Nanobody mutations against a bacterial MIP18 family-like domain-containing protein

Target sequence: MDLKDKVIERLKTVIDAETGMDVISMRLIKDLMITNESKVSFKFRPSSSVCPLVFPLAFKIQKAVKEIEEVKELKMVVTDHQMSEELNNLLRAD

Starting nanobody sequence: QVQLQESGGGLVQAGGSLRLSCTYSGQTLLILYMGWFRQAPGKERETVATIMMFTGKAQYADAVKGRFTISRDNAKDTVYLEMNSLKPEDTAVYYCASRLVGSPGGLFDNWGQGTQVTVSS

Modelled complex:
Amino acid sequence: MDLKDKVIERLKTVIDAETGMDVISMRLIKDLMITNESKVSFKFRPSSSVCPLVFPLAFKIQKAVKEIEEVKELKMVVTDHQMSEELNNLLRAD
Amino acid sequence: QVQLQESGGGLVQAGGSLRLSCTYSGQTLLILYMGWFRQAPGKERETVATIMMFTGKAQYADAVKGRFTISRDNAKDTVYLEMNSLKPEDTAVYYCASRLVGSPGGLFDNWGQGTQVTVSS
């Protein structure tokens, strides 16, 4: 199983608490790319542009991807949310 | 809203140890930071330690580094402050506080009632 498939499978385990559906089925993960067999990048587009529950969900997504041993670098950008700047700053600090 | 309850304060001799507990309830998924603060008589309230609730990363005031440890137990909805090598200058009322996602000005805006810690020489 290549790294892209591992990332998708791992993200299927991340459940949005509001909908009970995983983030892949909800199509919240955009532009998923793997480079150098170890660098993962994607956009996270929340289903709501205002709900603050985007914060715990974003950290669950980040943790899930970073736990994959082949992942050496993750660039995740939250888009289309009124608090995306603050959230992206918090995600980058960790 | 988040409700906070401190416990574990008391009188202890210098060099001793004490563990404070803060249980939290309510909209706990929105808690971005938990923190311990203290206020001694005639002094302004100061930060002791904070923990980022989504990552577990902690920060400490210089005066307590190496002596105090903040930790969390998500199963018990509890944050702890383990205080070792206590000094008389650690005497204060200790407050647990929370900062929620989206709080105005980024402030800790929800506070417990405080618990007294007294360190005798």
């Amino acid at each position: 199983m290549d790294l892209k498939d591992k990332v998708i499978e791992r993200l299927k385990t991340v459940i949005d608490a509001e909908t009970g559906m995983d983030v892949i089925s909800m199509r919240l993960i955009k532009d998923l790319m793997i480079t150098n067999e170890s660098k993962v990048s994607f956009k996270f587009r929340p289903s709501s542009s205002v709900c603050p529950l985007v914060f715990p969900l974003a950290f669950k997504i980040q943790k899930a991807v970073k736990e994959i041993e082949e992942v050496k670098e993750l660039k995740m950008v939250v888009t289309d949310h009124q608090m995306s700047e603050e959230l992206n700053n918090l995600l980058r600090a960790d | 809203q988040v409700q906070l309850q401190e416990s574990g304060g008391g009188l202890v001799q210098a060099g001793g140890s004490l563990r404070l507990s803060c249980t939290y309830s309510g909209q706990t998924l929105l808690i971005l930071y938990m923190g311990w603060f203290r206020q001694a008589p005639g002094k302004e309230r100061e930060t002791v330690a904070t923990i980022m609730m989504f990552t577990g990363k902690a920060q400490y005031a210089d005066a307590v580094k190496g002596r105090f440890t903040i930790s969390r137990d998500n199963a018990k909805d509890t944050v702890y402050l383990e205080m070792n090598s206590l000094k008389p200058e650690d005497t204060a009322v200790y407050y647990c506080a929370s900062r929620l996602v989206g709080s105005p000005g980024g402030l800790f805006d929800n506070w417990g009632q405080g618990t007294q810690v007294t360190v005798s020489s």

The site on the target is largely hydrophobic, with Pro52, Leu53, Phe55, Pro56, Phe59, Glu86, Leu90 and Ala93 in helices and Met83 and Asp94 in loops. Residues are numbered sequentially along each chain, without an antibody scheme. All structures and binding effects here are computed; none is measured.

In the starting binder, CDR1 sets Leu30 against target Pro52 and Leu53, and Leu32 against target Leu90. In CDR2, Met52, Phe54 and Thr55 gather around target Phe59, with Phe54 also covering target Phe55 and Pro56, and Thr55 reaching target Asp94. In CDR3, Arg99 forms a salt bridge with target Glu86, and Val101 meets target Pro52 and Phe55. Mutations are always in the binder, and each mutant is compared with its parent sequence, the best design up to that point.

Mutant 1. Met52 to Lys with Gly102 to His appears, in the prediction, to impair binding severely. In the parent, Met52 lies against target Phe59 and Gly102 grazes target Met83. The mutant has no reliable placement on the target. A charge beside the aromatic ring or added bulk in CDR3 could be responsible.

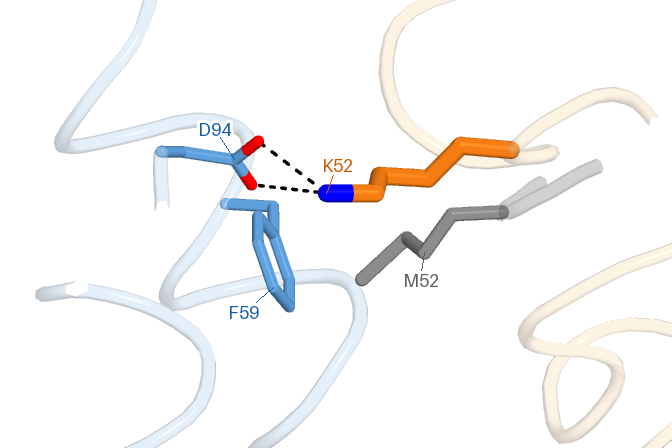
Met52 to Lys near target Phe59 and Asp94, with the old side chain gray, the new one orange and target residues blue. Throughout, dashed lines are the polar contacts of just the one model drawn; the text counts only contacts that most of the models share.

Mutant 2. Introduced together, Leu29 to Phe, Leu30 to Met and Arg99 to Lys are a predicted setback for binding. Phe29 makes firmer contact with target Leu53, but Met30 keeps only target Pro52, and Lys99 fails to hold target Glu86 despite its positive charge. Binder Lys57 gains a salt bridge to target Asp94 as Thr55 loses that residue. The losses seem to outweigh the gains.

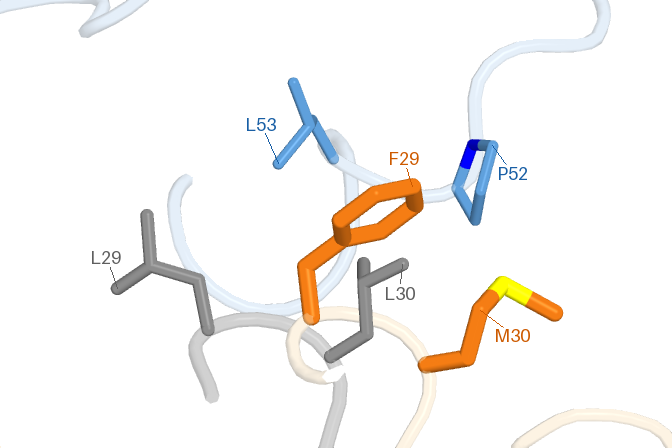
Leu30 to Met and Leu29 to Phe beside target Pro52 and Leu53.

Mutant 3. Leu30 to Phe plus Val101 to Ala is expected to make the nanobody bind much worse. Both original side chains touch target Pro52, and the mutant's position becomes uncertain. Enlarging one and shrinking the other may spoil the fit around that proline.

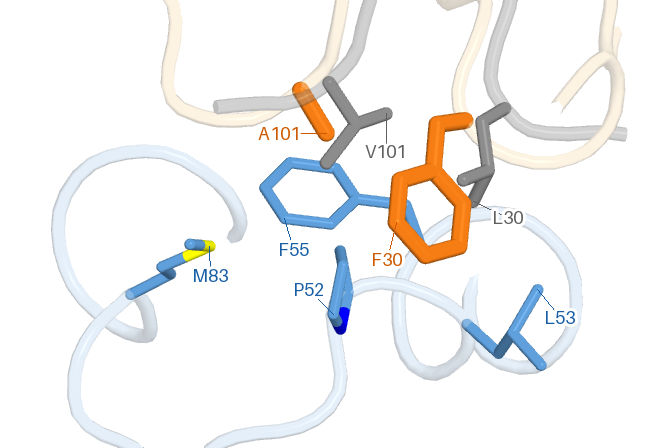
Val101 to Ala and Leu30 to Phe with target Pro52, Leu53, Phe55 and Met83.

Mutant 4. Modelling says Leu32 to Trp, Thr55 to Phe and Lys57 to Arg greatly weaken the interface. The parent's Leu32 rests on target Leu90, its Thr55 on target Phe59 and Asp94, and its Lys57 only skirts target Ala93 and Asp94. No dependable complex emerges, possibly because two large rings crowd spaces that held smaller side chains.

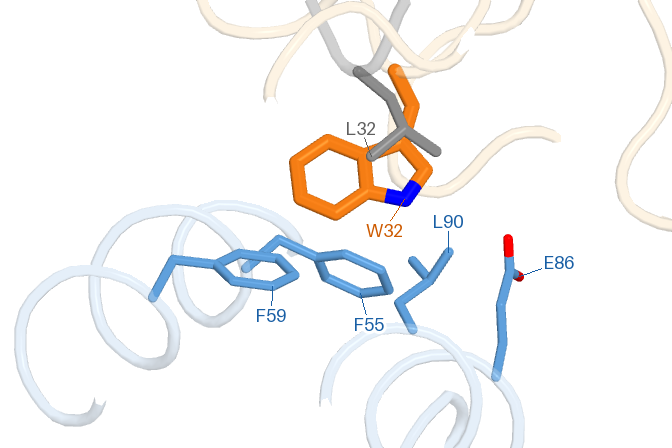
Leu32 to Trp among target Phe55, Phe59, Glu86 and Leu90.

Mutant 5. For Leu30 to Phe alone, the predicted direction of binding is downward. The ring touches target Pro52 and Leu53 just as leucine does, so the contacts do not explain the loss. The drop is smaller than in mutant 3, suggesting that Val101 to Ala adds to the damage there.

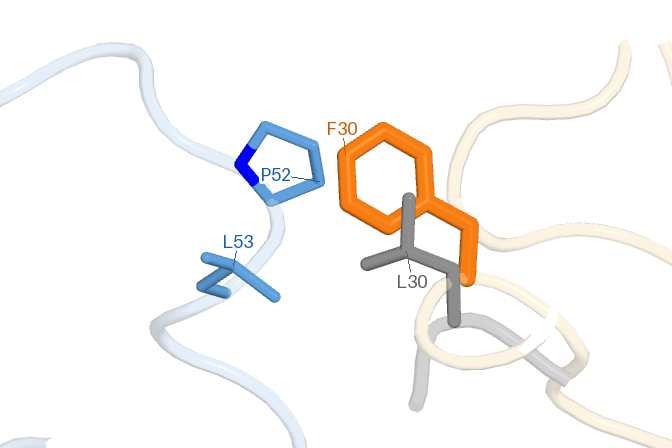
Leu30 to Phe against target Pro52 and Leu53.

Mutant 6. With Leu30 to Tyr and Arg99 to Leu, the binder is predicted to rank below the parent sequence. Tyr30 retains target Pro52 and Leu53, while the uncharged Leu99 cannot pair with target Glu86 and finds no stable partner. Both the missing salt bridge and the ring at position 30 may contribute.

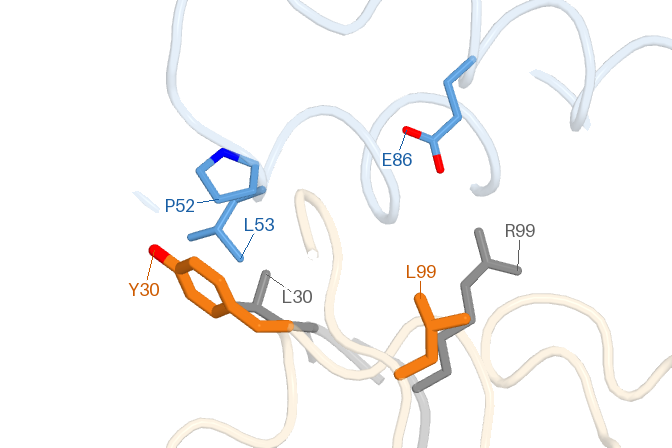
Leu30 to Tyr and Arg99 to Leu with target Pro52, Leu53 and Glu86.

Mutant 7. Leu32 to Ile with Phe54 to Glu appears to impair modelled binding severely. Leu32 normally meets target Leu90, and Phe54 spans target Phe55, Pro56 and Phe59. The mutant cannot be placed with confidence. A carboxylate on that nonpolar patch is the likelier cause, although neither mutation is tested alone.

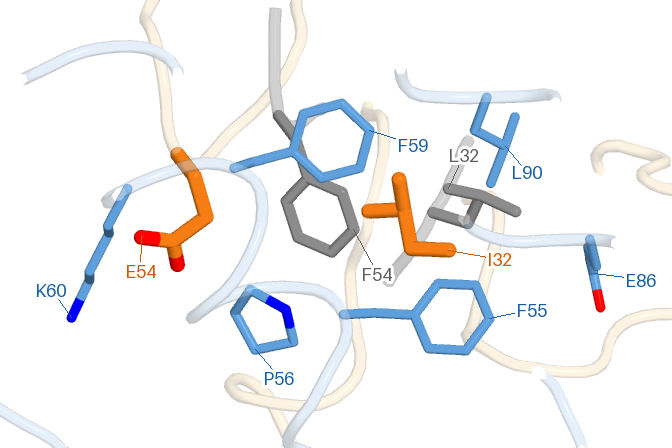
Phe54 to Glu and Leu32 to Ile near target Phe55, Pro56, Phe59 and Leu90.

Mutant 8. Introduced into this binder, Leu30 to Tyr, Thr55 to Gln and Lys57 to Tyr are a major predicted setback. They alter the CDR1 contact with target Pro52 and Leu53 and the CDR2 edge near target Phe59 and Asp94, leaving the binding geometry unresolved. Tyr30 still allows a defined complex in mutant 6, so the CDR2 changes probably add to the harm.

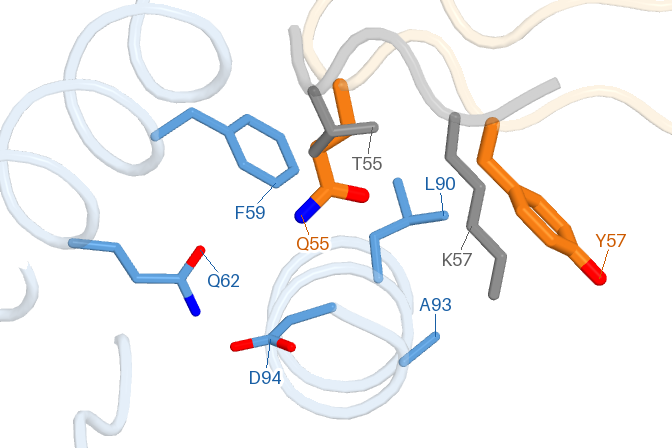
Thr55 to Gln and Lys57 to Tyr near target Phe59, Ala93 and Asp94.

Mutant 9. Leu32 to Phe, Tyr33 to Trp and Val101 to Asp are expected to make the nanobody bind far worse. No trustworthy arrangement is found. Two larger rings may not fit by target Leu90, which Leu32 touches and Tyr33 brushes, and aspartate is a poor chemical match for valine's partners, target Pro52 and Phe55.

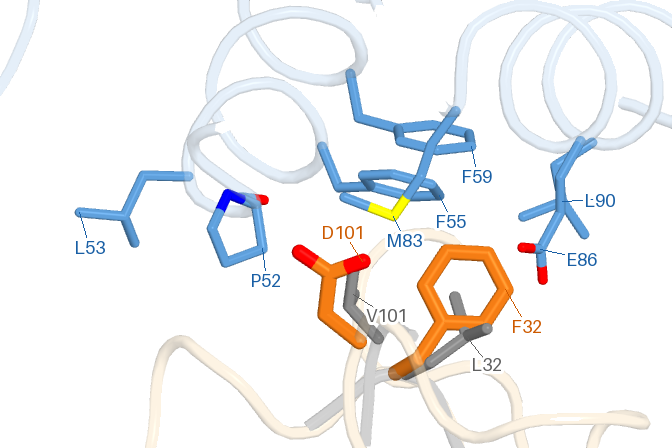
Val101 to Asp and Leu32 to Phe, overlaid on the parent's pose, with target Pro52, Phe55 and Leu90.

Mutant 10. Modelling says Met52 to Ile weakens the interface. Isoleucine loses target Phe59 and only grazes target Leu90, although binder Leu32 picks up target Phe55. Since both side chains are hydrophobic, the difference probably lies in methionine's longer, more flexible reach.

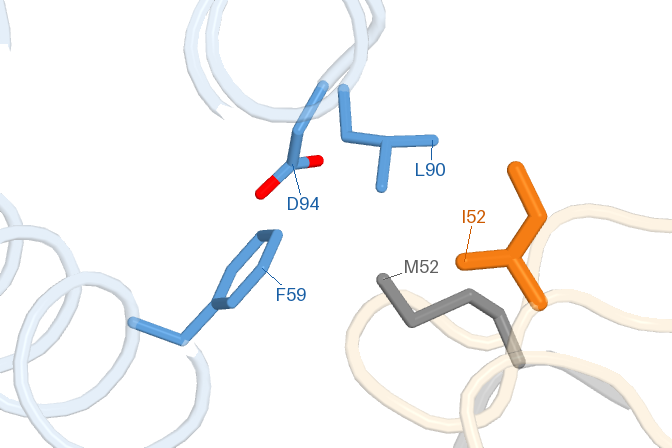
Met52 to Ile with target Phe59, Leu90 and Asp94.

Mutant 11. For Leu29 to Phe, computed binding moves downward. Leucine only brushes target Leu53 and Pro56, whereas the ring settles against target Pro52 and Leu53. The backbone of binder Gly102 gains a hydrogen bond to target Glu86, but Thr55 loses target Asp94, as in mutant 2. The ring may shift the binder at the expense of its CDR2 edge.

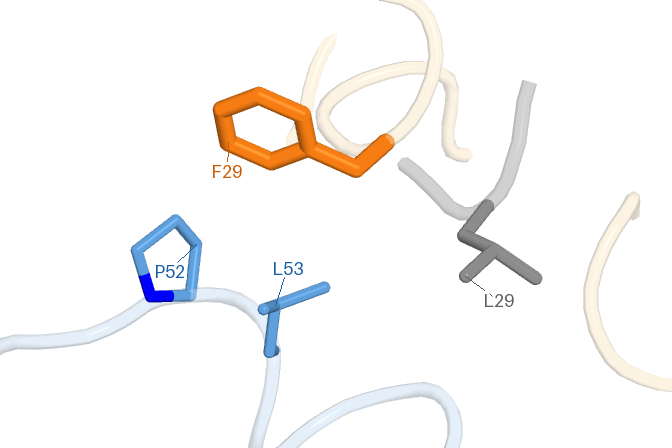
Leu29 to Phe beside target Pro52 and Leu53.

Mutant 12. With Leu29 to Ile and Leu30 to His, the binder likely ranks below the parent sequence in predicted binding. Its placement is uncertain, so new contacts cannot be assigned. Histidine may be too polar to replace leucine against target Pro52 and Leu53.

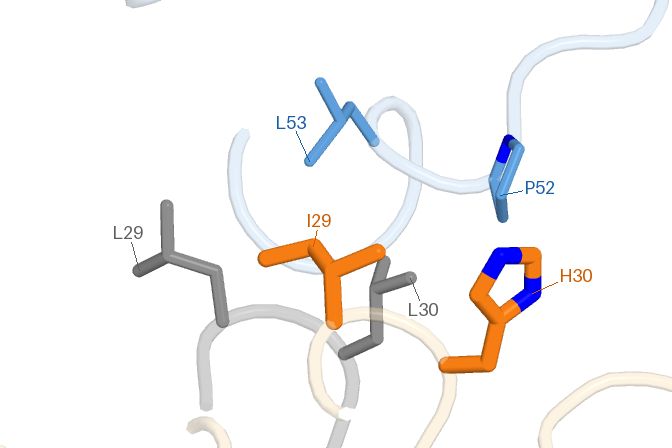
Leu30 to His and Leu29 to Ile near target Pro52 and Leu53.

Mutant 13. Leu30 to Asp with Leu32 to Ile appears to impair computed binding sharply. Both CDR1 leucines lie on hydrophobic surface, at target Pro52 and Leu53 and at target Leu90, and no convincing complex forms without them. Burying aspartate would be costly, but Ile32 also occurs in mutant 7 and may share responsibility.

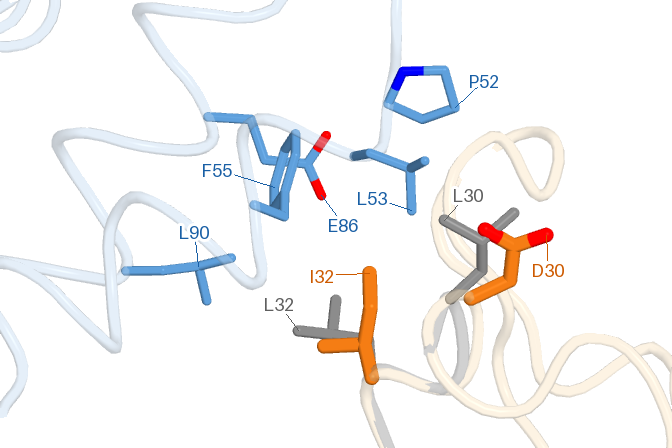
Leu32 to Ile and Leu30 to Asp, overlaid on the parent's pose, with target Pro52, Leu53 and Leu90.

Mutant 14. Introduced together, Met52 to Ile and Arg99 to Gly are a large setback for predicted binding. Ile52 alone gives up target Phe59 yet keeps a defined pose, which this mutant lacks. The further loss points to Arg99, whose replacement removes the salt bridge to target Glu86 and may loosen CDR3.

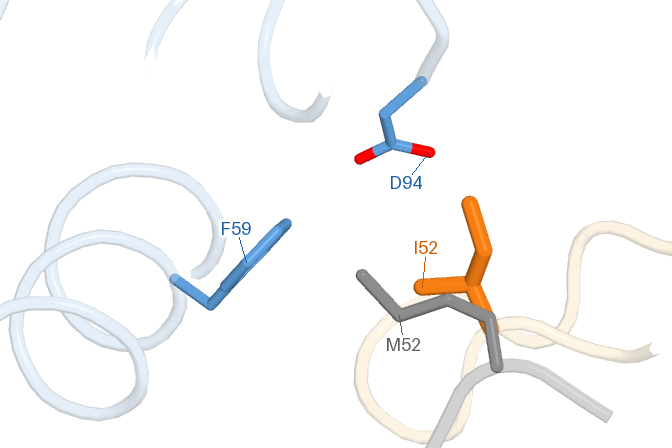
Met52 to Ile near target Phe59 and Asp94.

Mutant 15. Leu29 to Ser plus Val101 to Ala is expected to make the nanobody bind worse. Ser29 keeps leucine's faint contacts with target Leu53 and Pro56. Ala101 retains target Phe55 but loses target Pro52, while binder Leu32 gains target Phe55. Reduced nonpolar bulk is a plausible cause.

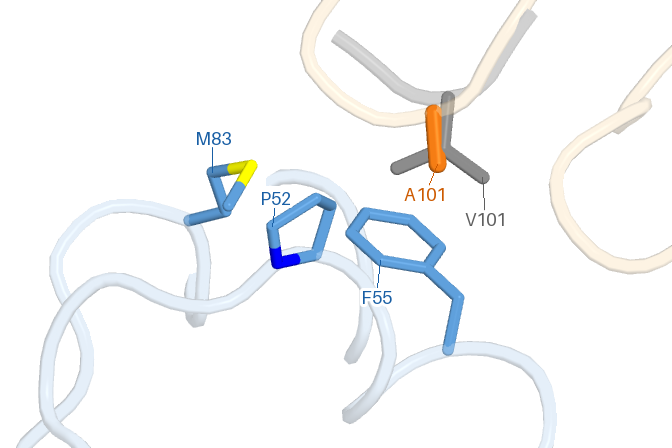
Val101 to Ala with target Pro52, Phe55 and Met83.

Mutant 16. Modelling says Val101 to Pro with Leu107 to Arg strengthens the interface. Pro101 keeps target Phe55 but not Pro52, and CDR3 position 107 has no lasting contact before or after. Binder Leu32 gains target Phe55, Tyr33 closes on target Leu90, and the Gly102 backbone hydrogen-bonds to target Glu86. Proline may hold CDR3 in a favorable shape, though its effect cannot be separated from that of Arg107. Both mutations enter the parent sequence.

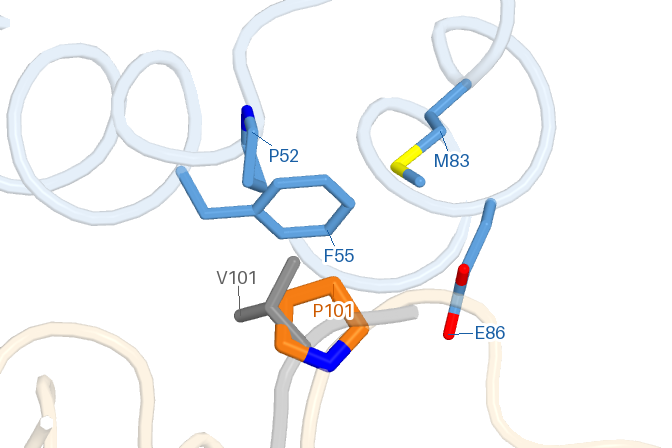
Val101 to Pro with target Pro52, Phe55, Met83 and Glu86.

Mutant 17. For Phe54 to Tyr, the predicted direction of binding is upward. Tyrosine preserves the aromatic ring over target Phe55, Pro56 and Phe59. Its hydroxyl gains no identified partner, so the contacts leave the improvement unexplained. Tyr54 is carried forward.

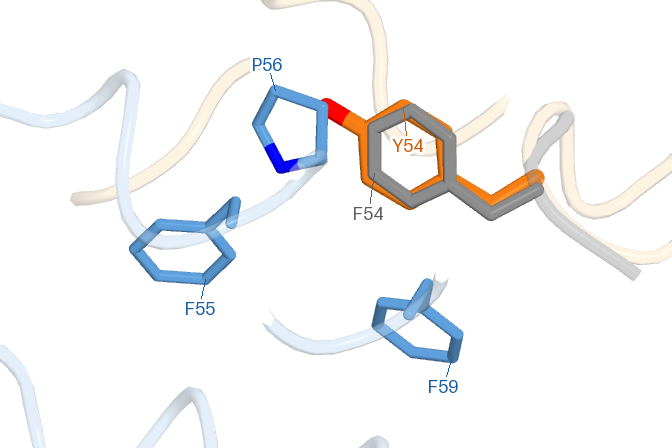
Phe54 to Tyr against target Phe55, Pro56 and Phe59.

Mutant 18. With Leu32 to Val, Tyr33 to Phe and Asp109 to Glu, the binder is predicted to rank above the parent sequence. The smaller Val32 only skims target Phe55 and Leu90, Phe33 stays against target Leu90, and CDR3 position 109 remains without a steady partner. A less polar ring may suit that leucine, but no new contact accounts for the gain and no single mutation can be credited. All three are kept.

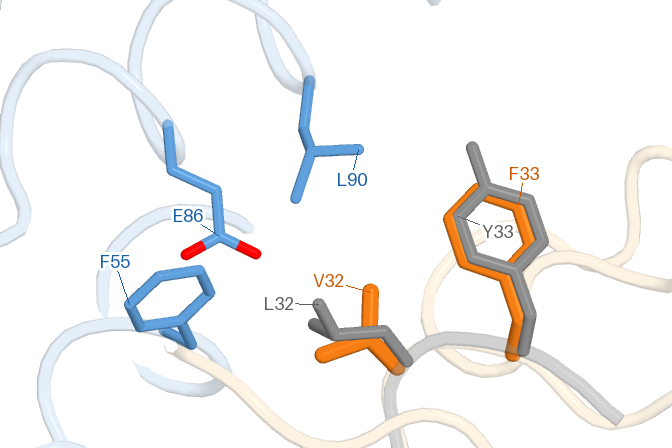
Leu32 to Val and Tyr33 to Phe near target Phe55, Glu86 and Leu90.

Mutant 19. Phe33 to Ile, Tyr54 to Ile and Gly102 to Asn appear to impair modelled binding severely. They remove the rings facing target Leu90 and target Phe55, Pro56 and Phe59, and add a side chain where the backbone bonds to target Glu86. Any of these could explain why the mutant has no reliable placement.

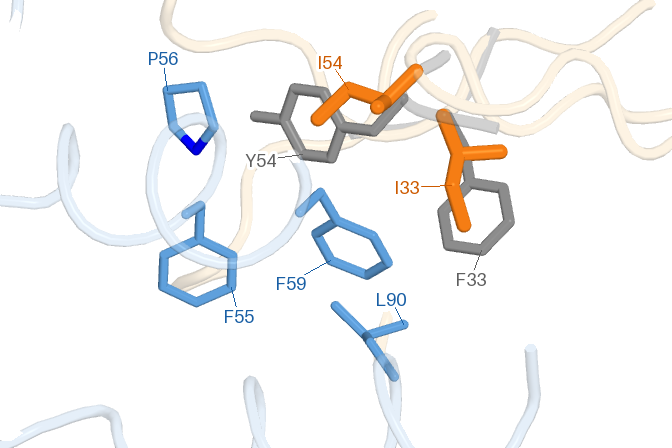
Tyr54 to Ile and Phe33 to Ile, overlaid on the parent's pose, with target Phe55, Pro56, Phe59 and Leu90.

The best design overall is mutant 18, which carries Val32, Phe33, Tyr54, Pro101, Arg107 and Glu109. It is predicted to bind far better than the starting nanobody, with a confidently modelled interface in which Pro101 touches both Pro52 and Phe55 of the target.

Final nanobody sequence: QVQLQESGGGLVQAGGSLRLSCTYSGQTLLIVFMGWFRQAPGKERETVATIMMYTGKAQYADAVKGRFTISRDNAKDTVYLEMNSLKPEDTAVYYCASRLPGSPGGRFENWGQGTQVTVSS

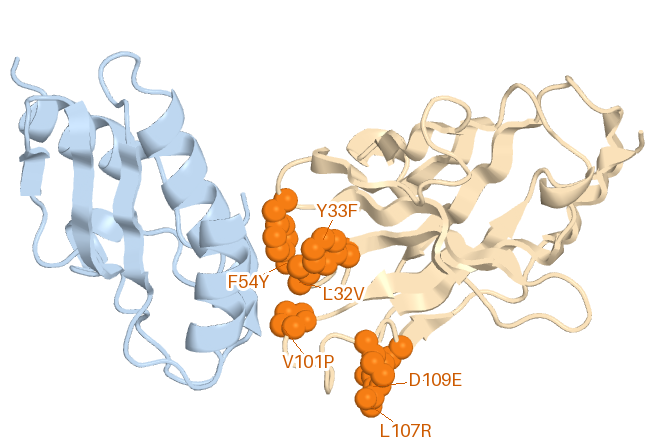
The final complex, with the target pale blue, the binder pale orange and side chains that differ from the start as orange spheres.

For this target, the predictions favor closely fitted hydrophobic contacts with a polar anchor at target Glu86. In CDR1, they favor Leu30 on target Pro52 and Leu53, and Phe33 on target Leu90 alongside a small Val32. In CDR2, they favor an aromatic residue at 54, preferably tyrosine, over target Phe55, Pro56 and Phe59, with flexible Met52 and compact Thr55 also meeting target Phe59. In CDR3, they favor Arg99 and the Gly102 backbone for target Glu86, and proline at 101 for target Pro52 and Phe55.

The predictions disfavor phenylalanine at binder position 29 or 30 and isoleucine at 52, each tested alone. On the less direct evidence of combined mutations, they also argue against charges at 30, 52, 54 or 101, bulky rings at 32 or 55, a side chain at 102, and replacing Arg99, even with lysine.